# Design review: a minibinder for a Nudix hydrolase domain-containing protein

The target was a Nudix hydrolase domain-containing protein.

Target sequence: MRWKNLRERTVYENRWFSVNLADVRLPDGRHLDHYLIRLRPVAVATVVNAANEVLLLWRHRFITDAWGWELAAGVVEDGEDIEVAAAREMEEETGWRPGPLRHLLSVEPSNGLTDARHHIYWAEEAAYVGPPEDDFESDRRAWVPLKSVPDMVARGEVPAANMAAALLLLHHIRLG

Starting binder sequence: MKSIREIVDELKEELIERYNKLSSANQKGESKEKLLELAREVLPILNELISYLDDEEIKDDKPIKGFVEEVTDYIERIKQ

In silico complex, binder last:
Amino acid sequence: MRWKNLRERTVYENRWFSVNLADVRLPDGRHLDHYLIRLRPVAVATVVNAANEVLLLWRHRFITDAWGWELAAGVVEDGEDIEVAAAREMEEETGWRPGPLRHLLSVEPSNGLTDARHHIYWAEEAAYVGPPEDDFESDRRAWVPLKSVPDMVARGEVPAANMAAALLLLHHIRLG
Amino acid sequence: MKSIREIVDELKEELIERYNKLSSANQKGESKEKLLELAREVLPILNELISYLDDEEIKDDKPIKGFVEEVTDYIERIKQ
């Protein structure tokens, strides 16, 4: 049975997100007030070379105060094609311009709270165009063997769920 | 009469070029012997660029330092 979003109002908003309150009707006719966050889509990209090494960023996330391996990612701009955004974000954050991108997976990182969607792509080749001008998003870029990925995830070195899912799928595709 | 910044920028462009050559060969699945040959061509440029990293004009240039570290790591992985 489907729950029905009857109406939704904004409680708070800024240029990055809104916090909304929904009046939800349950299948038995009862109403539930449910907070949710409206977010823009995110594009994610990486590359896996012929030696089965994947391009990663070593990155600190201030909210959780934790370090982790991530793929390059960013918000899709208004009117921008998602695949174009993925290539752009990868070049901006890593200095690598990807060759032809292939869709890997799309995920909803917290679909009980937010409508955020992450669209994840990969390429089999890339060209280095120089160090990124805005190098504040990561301390280190590295080519990491895909064979190491399951152990990295198990050790908590890939704490972001979308990144862990992407890397485990790439491991399966190339080594599985 | 080149400034330190100009020398570093030229070394950076040469390093980009040689890193691309090495990475392209690796992406194509070239032999380890070929990759090691290309890595040896990278090392003189890399080492010269490293020699400037403590200069007052360069020491706060995080993009250059990050690039040097990336290439160093890449070569070490090729050697493994």
């Amino acid at each position: 049975m489907r729950w029905k979003n009857l109406r939704e109002r904004t409680v708070y908003e800024n240029r990055w997100f809104s916090v909304n309150l929904a009046d939800v009707r349950l299948p038995d006719g009862r109403h539930l007030d449910h907070y949710l966050i409206r977010l823009r889509p995110v594009a994610v990209a990486t590359v896996v070379n012929a030696a089965n090494e994947v391009l990663l960023l070593w990155r600190h996330r201030f909210i959780t105060d934790a370090w982790g391996w991530e793929l390059a990612a960013g918000v899709v701009e208004d009117g921008e094609d998602i695949e174009v955004a993925a290539a752009r974000e990868m070049e901006e954050e890593t200095g690598w311009r990807p060759g032809p991108l292939r869709h890997l997976l799309s995920v909803e990182p917290s679909n009980g709270l937010t409508d955020a969607r992450h669209h994840i792509y990969w390429a089999e080749e890339a060209a280095y165009v120089g160090p990124p001008e805005d190098d504040f998003e990561s301390d280190r870029r590295a080519w990491v063997p895909l064979k190491s990925v399951p152990d990295m995830v198990a050790r908590g070195e890939v704490p972001a769920a979308n990144m862990a899912a992407a890397l485990l799928l790439l491991h399966h595709i190339r080594l599985g | 009469m080149k400034s330190i910044r100009e020398i570093v920028d030229e070394l950076k462009e040469e390093l980009i070029e040689r890193y691309n050559k090495l990475s392209s060969a690796n992406q194509k699945g070239e032999s380890k012997e070929k990759l090691l040959e290309l890595a040896r061509e990278v090392l003189p440029i890399l080492n010269e660029l490293i020699s400037y990293l403590d200069d007052e004009e360069i020491k706060d240039d995080k993009p250059i330092k990050g690039f040097v570290e990336e290439v160093t790591d890449y070569i070490e992985r090729i050697k493994q």

All structures here were predicted, and every binding outcome was computed from their interfaces rather than measured.

## Step 1: Ser23Ile/Pro63Met

In the starting binder, the first parent, Ser23 on helix 1 lay against target Trp96, and Pro63 on helix 3 against target Asp135. The pair of substitutions was predicted to destabilize the complex greatly and was dropped. The binder shifted: Met63 met target Asn49, Glu125, Ala126 and Trp143, while binder Lys12 and Ile16 lost their packing. Either substitution could have caused this.

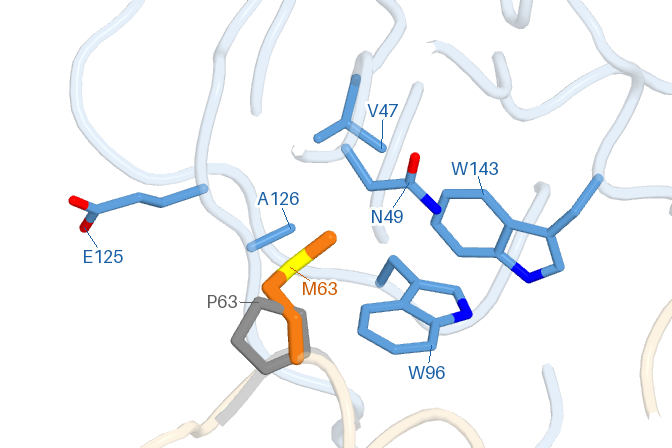
Pro63Met, with the old binder laid onto the new pose, shows the old side chain in gray, the new in orange, and target residues including Asn49 and Trp143 in blue. Each close-up shows one of several predicted models, with close polar atoms joined by dashes; the text counts only contacts that most of the models share.

## Step 2: Tyr74Leu

Binder Tyr74, on helix 3, rested on target Trp143. Leucine was predicted to destabilize the complex, so tyrosine stayed. Leu74 made no lasting contact, probably because it lacked the ring's reach.

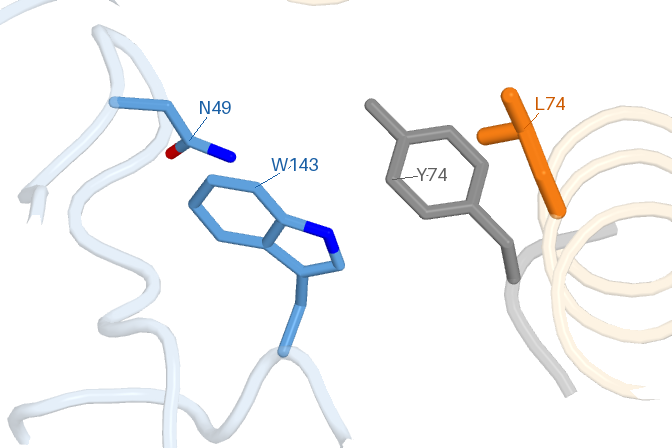
Tyr74Leu is shown beside target Asn49 and Trp143.

## Step 3: Phe67Leu

Binder Phe67, on helix 3, packed against target Tyr128 and Pro131. Predicted stability was essentially unchanged with leucine, and the parent stood. Leu67 touched the same partners, suggesting that nonpolar packing mattered more than aromaticity.

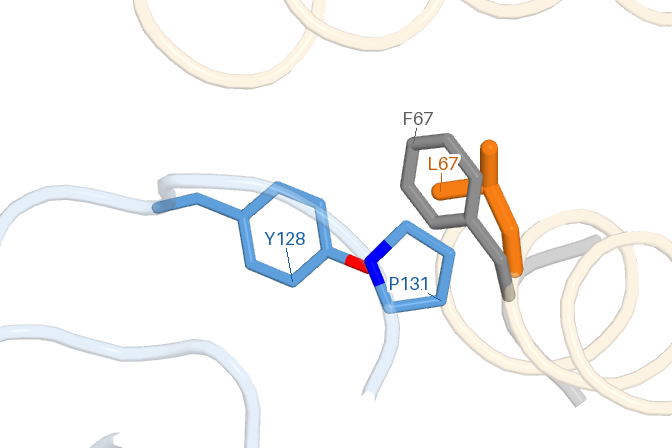
Phe67Leu appears with target Tyr128 and Pro131.

## Step 4: Lys12Met/Lys62Phe

Binder Lys12 (helix 1) leaned on target Pro131, while Lys62 (helix 3) grazed target Asp135. Together the substitutions were predicted to destabilize the complex, and neither was kept. Met12 retained its partner and Phe62 reached target Glu137, so the contacts offered no clear explanation. Removing positive charges near an acidic loop may have contributed.

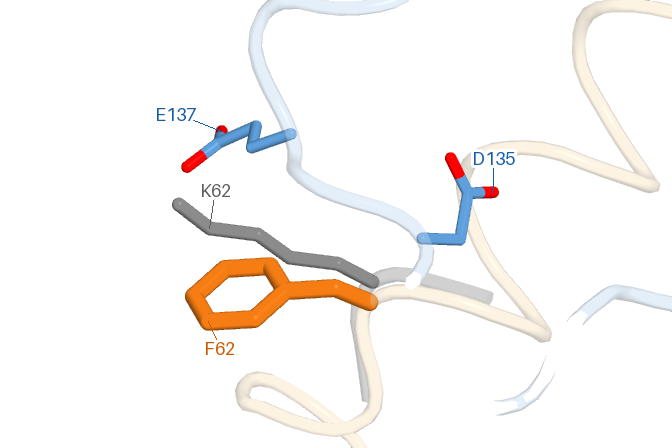
Lys62Phe is drawn near target Asp135 and Glu137.

## Step 5: Gln27Glu/Arg77Asn

Binder Gln27 (helix 1) touched target Glu125 and hydrogen-bonded to the Ala126 backbone. Binder Arg77 (helix 3) formed a salt bridge with target Glu53 and engaged Trp143 through packing and a backbone hydrogen bond. This pair was predicted to destabilize the complex and was discarded. Glu27, unable to donate to a carbonyl, lost its backbone bond, and Asn77 seemed too short to hold its partners. A new salt bridge from binder Glu69 to target Arg140 apparently did not compensate.

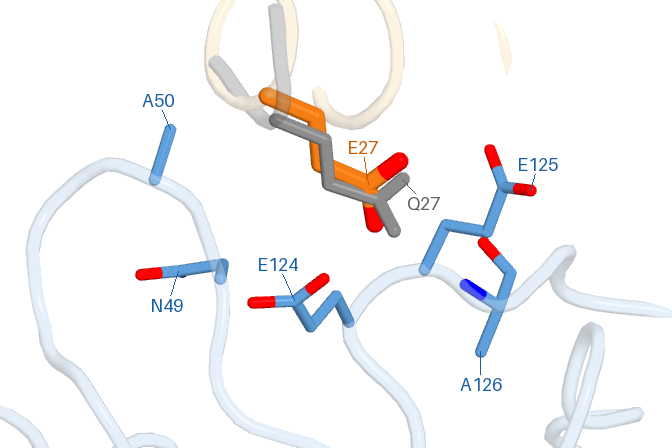
Gln27Glu is shown with target Glu124, Glu125 and Ala126.

## Step 6: Ser23Ala/Tyr74Gln

Binder Ser23 and Tyr74 contacted target Trp96 and Trp143, respectively. The substitutions left predicted stability about level, so the parent remained. Both contacts survived, and hydrogen bonds appeared from Gln74 to target Glu53 and from binder Glu70 to target Trp143, perhaps offsetting the lost ring.

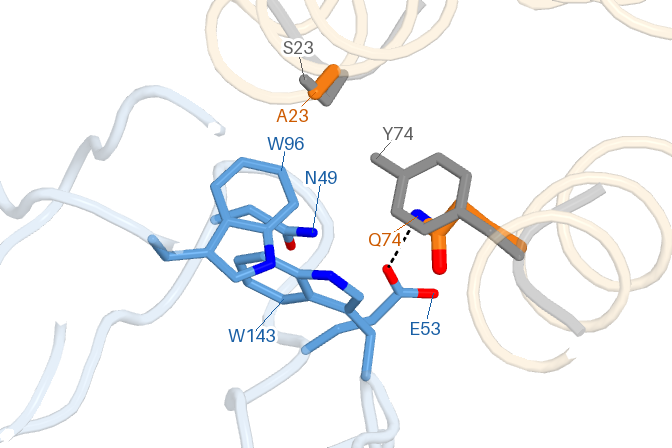
Ser23Ala/Tyr74Gln appears with target Glu53, Trp96 and Trp143.

## Step 7: Ile16Trp

Binder Ile16, on helix 1, sat against target Tyr128 and Gly130. Tryptophan was predicted to destabilize the complex severely and was rejected. The binder could no longer be placed reliably; the indole was probably too bulky so near the target backbone.

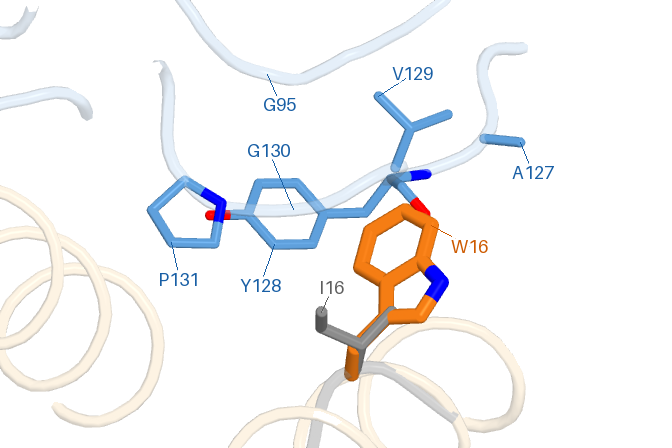
Ile16Trp, laid onto the parent's pose, is shown with target Tyr128, Gly130 and Pro131.

## Step 8: Gln27Asn/Arg77Gln

Binder Gln27 still engaged target Glu125 and Ala126, and binder Arg77 still held target Glu53 and Trp143. These substitutions were predicted to stabilize the complex, and the variant became the parent. Asn27 packed against target Asn49 and hydrogen-bonded to the Ala50 and Glu124 backbones. Binder Gln77 hydrogen-bonded to target Glu53 and the Trp143 backbone. Amides of suitable length may explain the contrast with step 5, though neither substitution was tested alone.

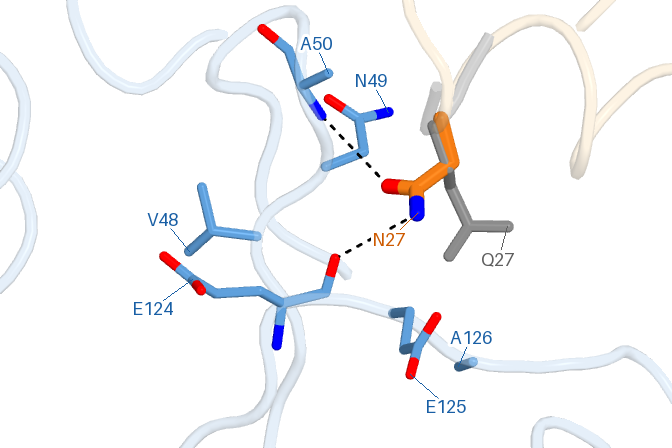
Gln27Asn is drawn among target Asn49, Ala50 and Glu124.

## Step 9: Glu70Asp

Binder Glu70, on helix 3, hydrogen-bonded to target Trp96 and formed a salt bridge with Arg141. Shortening it was predicted to destabilize the complex sharply, so glutamate stayed. Asp70 kept the salt bridge but lost the hydrogen bond, suggesting that reach mattered as well as charge.

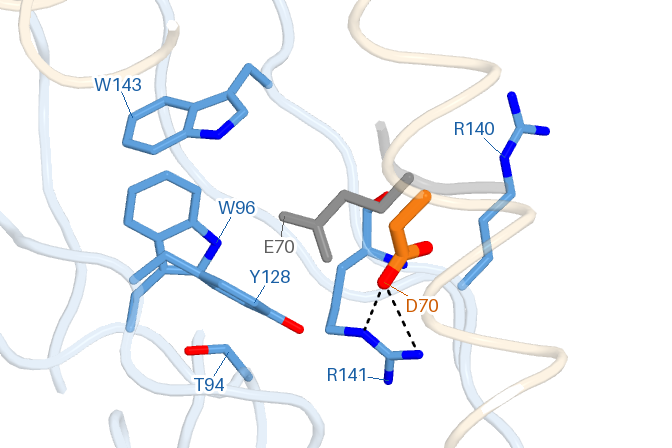
Glu70Asp appears beside target Trp96 and Arg141.

## Step 10: Phe67Tyr

This substitution added a hydroxyl to the binder ring lying against target Tyr128 and Pro131. A large destabilization was predicted, and the parent was retained. No dependable binding arrangement emerged. Since leucine was tolerated, the site probably could not accommodate the added polarity or length.

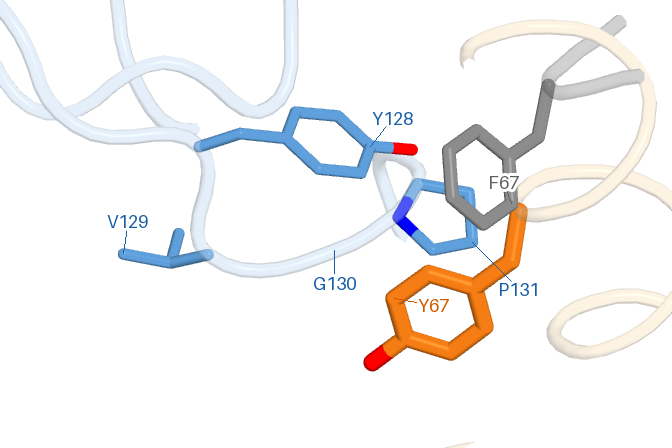
Phe67Tyr is shown with target Tyr128, Gly130 and Pro131.

## Step 11: Ser23Val

Binder Ser23 rested on target Trp96. Valine was predicted to destabilize the complex greatly and was set aside. The binder's placement became uncertain. Given the isoleucine and alanine variants, branching at the beta carbon may have fitted poorly here.

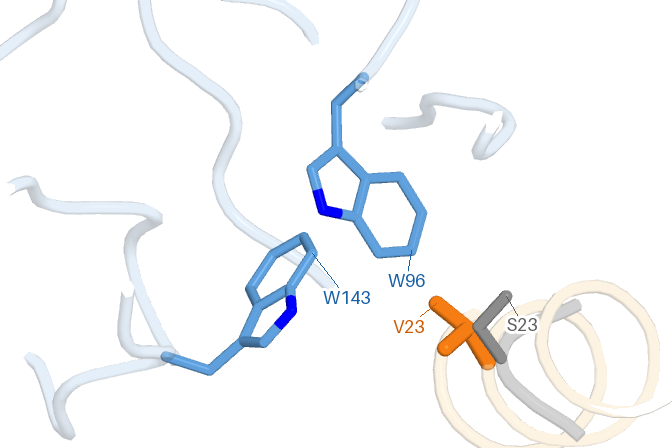
Ser23Val is drawn near target Trp96 and Trp143.

## Step 12: Pro63Ala/Phe67His

Binder Pro63 now lay along target Pro131, Pro132 and Glu133, while binder Phe67 touched target Tyr128 and Pro131. Replacing both was predicted to destabilize the complex severely, leaving the parent in place. No trustworthy pose remained. Histidine's polarity could have been responsible, but so could the loss of proline.

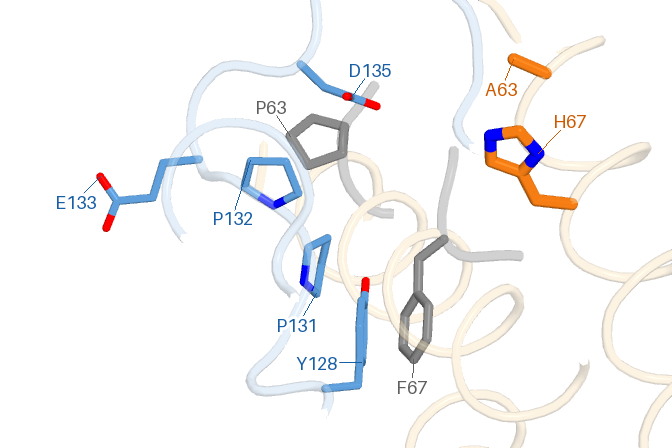
Pro63Ala/Phe67His, laid onto the parent's pose, appears with target Tyr128, Pro131 and Pro132.

## Step 13: Tyr19Trp

Binder Tyr19, on helix 1, packed against target Trp96 and Tyr128. Tryptophan was predicted to stabilize the complex and was carried forward. It kept both partners, and its broader ring probably covered this aromatic patch better. Elsewhere, binder Tyr74 gained packing and a hydrogen bond with target Glu53, while binder Asn27 lost its packing against target Asn49.

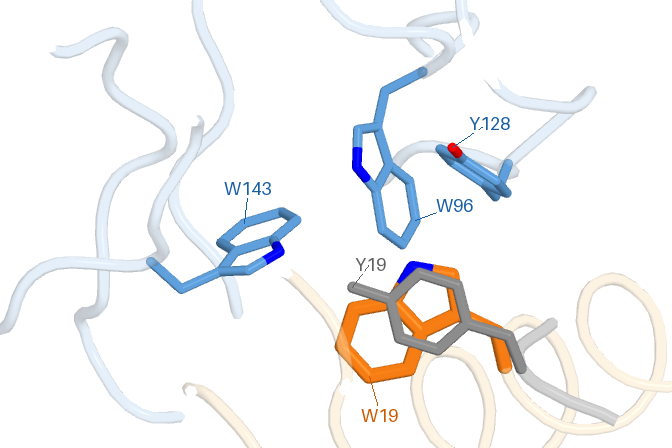
Tyr19Trp is shown with target Trp96, Tyr128 and Trp143.

## Step 14: Ser23Phe/Asn26Val

On binder helix 1, Ser23 touched target Trp96, and Asn26 only brushed target Asn49, Ala50, Ala51 and Glu53. The pair was predicted to stabilize the complex, giving a new parent. Phe23 spanned target Asn49, Trp96, Ala126 and Trp143. Binder Val26 and Asn27 both packed against target Asn49, and Asn27 added a hydrogen bond to target Glu125. Phenylalanine plausibly filled empty space without beta branching, although its effect was not separated from valine's.

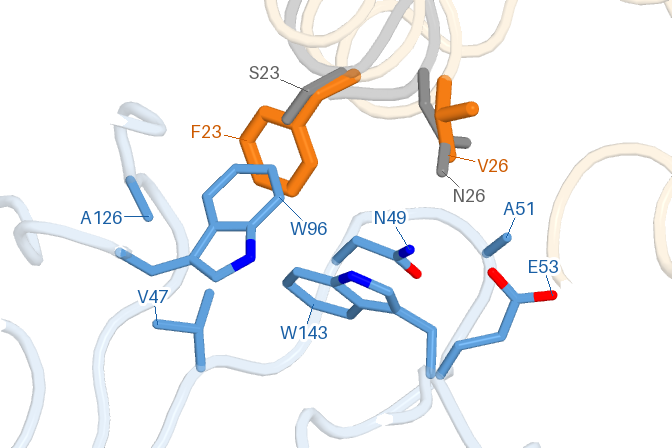
Ser23Phe/Asn26Val appears among target Asn49, Trp96, Ala126 and Trp143.

## Step 15: Asn20Glu/Pro63Ile

Binder Asn20, on helix 1, packed against target Tyr128 and hydrogen-bonded to its backbone; binder Pro63 touched target Pro131, Pro132 and Asp135. The substitutions were predicted to destabilize the complex strongly and were dropped. Glu20 scarcely reached target Tyr128, while Ile63 met target Pro131 and Glu133. The lost backbone bond was a plausible cause, though isoleucine may have contributed.

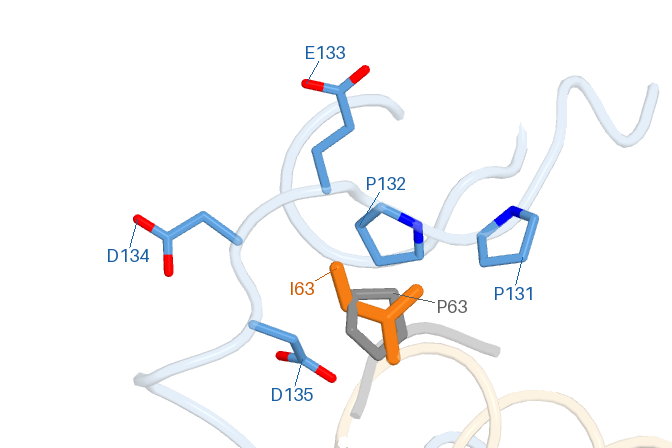
Pro63Ile is drawn along target Pro131 through Asp135.

## Step 16: Phe67Asn/Glu69Ser

Binder Phe67 covered target Tyr128 and Pro131, while Glu69 on the same helix skimmed target Asp139 and Arg140. The prediction was a much less stable complex, so the parent stood. Asn67 hydrogen-bonded to target Tyr128 and Arg141, and Ser69 found no steady partner. The new bonds apparently could not replace nonpolar packing, though serine's share was unknown.

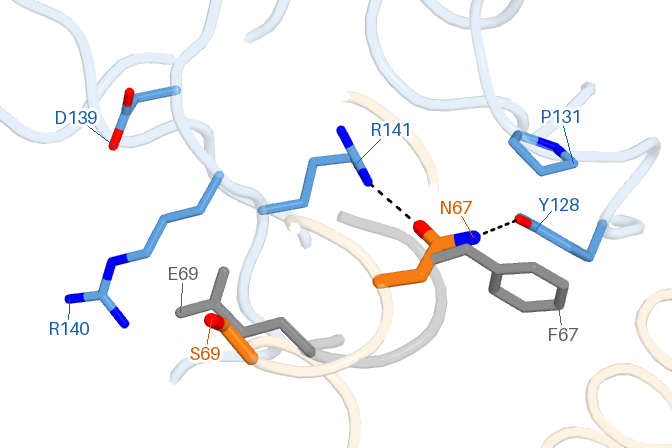
Phe67Asn/Glu69Ser is shown with target Tyr128, Pro131, Arg140 and Arg141.

## Step 17: Trp19Asp/Phe23Val

Binder Trp19 and Phe23 together covered target Asn49, Trp96, Ala126, Tyr128 and Trp143. Replacing both rings was predicted to destabilize the complex greatly, and the variant was discarded. No reliable pose was found, probably because the pair removed aromatic packing, put charge against a nonpolar patch and restored the valine of step 11.

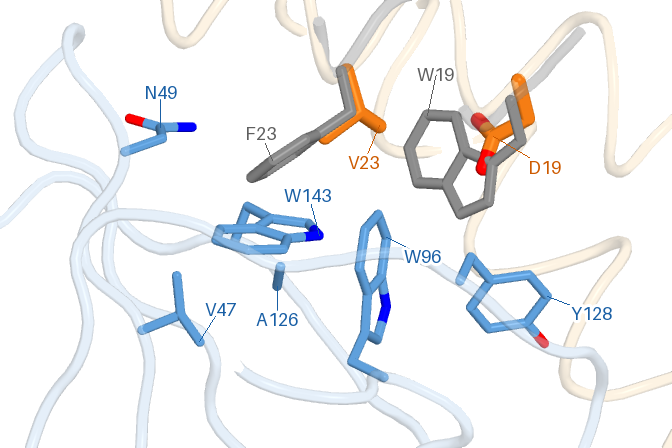
Trp19Asp/Phe23Val, laid onto the parent's pose, appears with target Trp96, Tyr128 and Trp143.

## The best design

The design from step 14 was best overall. Its substitutions, Tyr19Trp/Ser23Phe/Asn26Val/Gln27Asn/Arg77Gln, were predicted to stabilize the complex greatly relative to the start, with a confidently modelled interface.

Final binder sequence: MKSIREIVDELKEELIERWNKLFSAVNKGESKEKLLELAREVLPILNELISYLDDEEIKDDKPIKGFVEEVTDYIEQIKQ

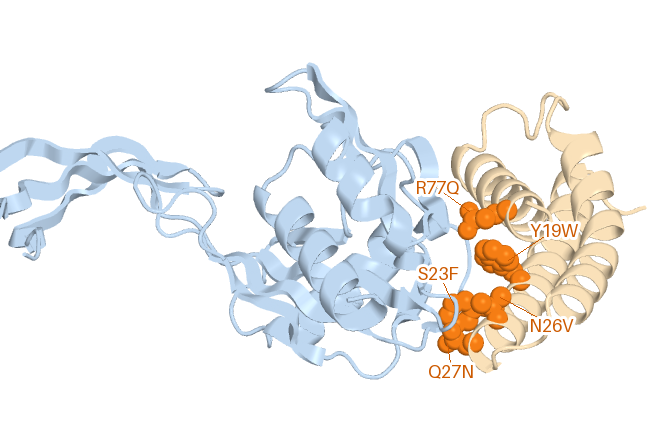
The final complex shows the target in pale blue, the binder in pale orange and the substituted side chains as orange spheres.

## What this target wants

The predictions favored large aromatics at binder positions 19 and 23, over target Trp96, Tyr128 and Trp143. Along target Tyr128 to Pro131, they favored nonpolar binder residues: isoleucine at 16 and phenylalanine or leucine at 67. Binder Lys12, Val26 and Pro63 added packing, but those positions were never varied alone.

Around this core, the predictions favored polar side chains of suitable reach: binder Asn20 and Asn27 for the target backbone, Glu70 for target Trp96 and Arg141, and Gln77 with tyrosine or glutamine at 74 for target Glu53 and Trp143. Binder Asp73 paired with target Arg140 but went untested.

The predictions argued against extra bulk at binder position 16, beta branching at 23, polar groups at 67, a shorter acid at 70 and leucine at 74. Less certainly, because they came in paired substitutions, acids at 19, 20 and 27 were also disfavored.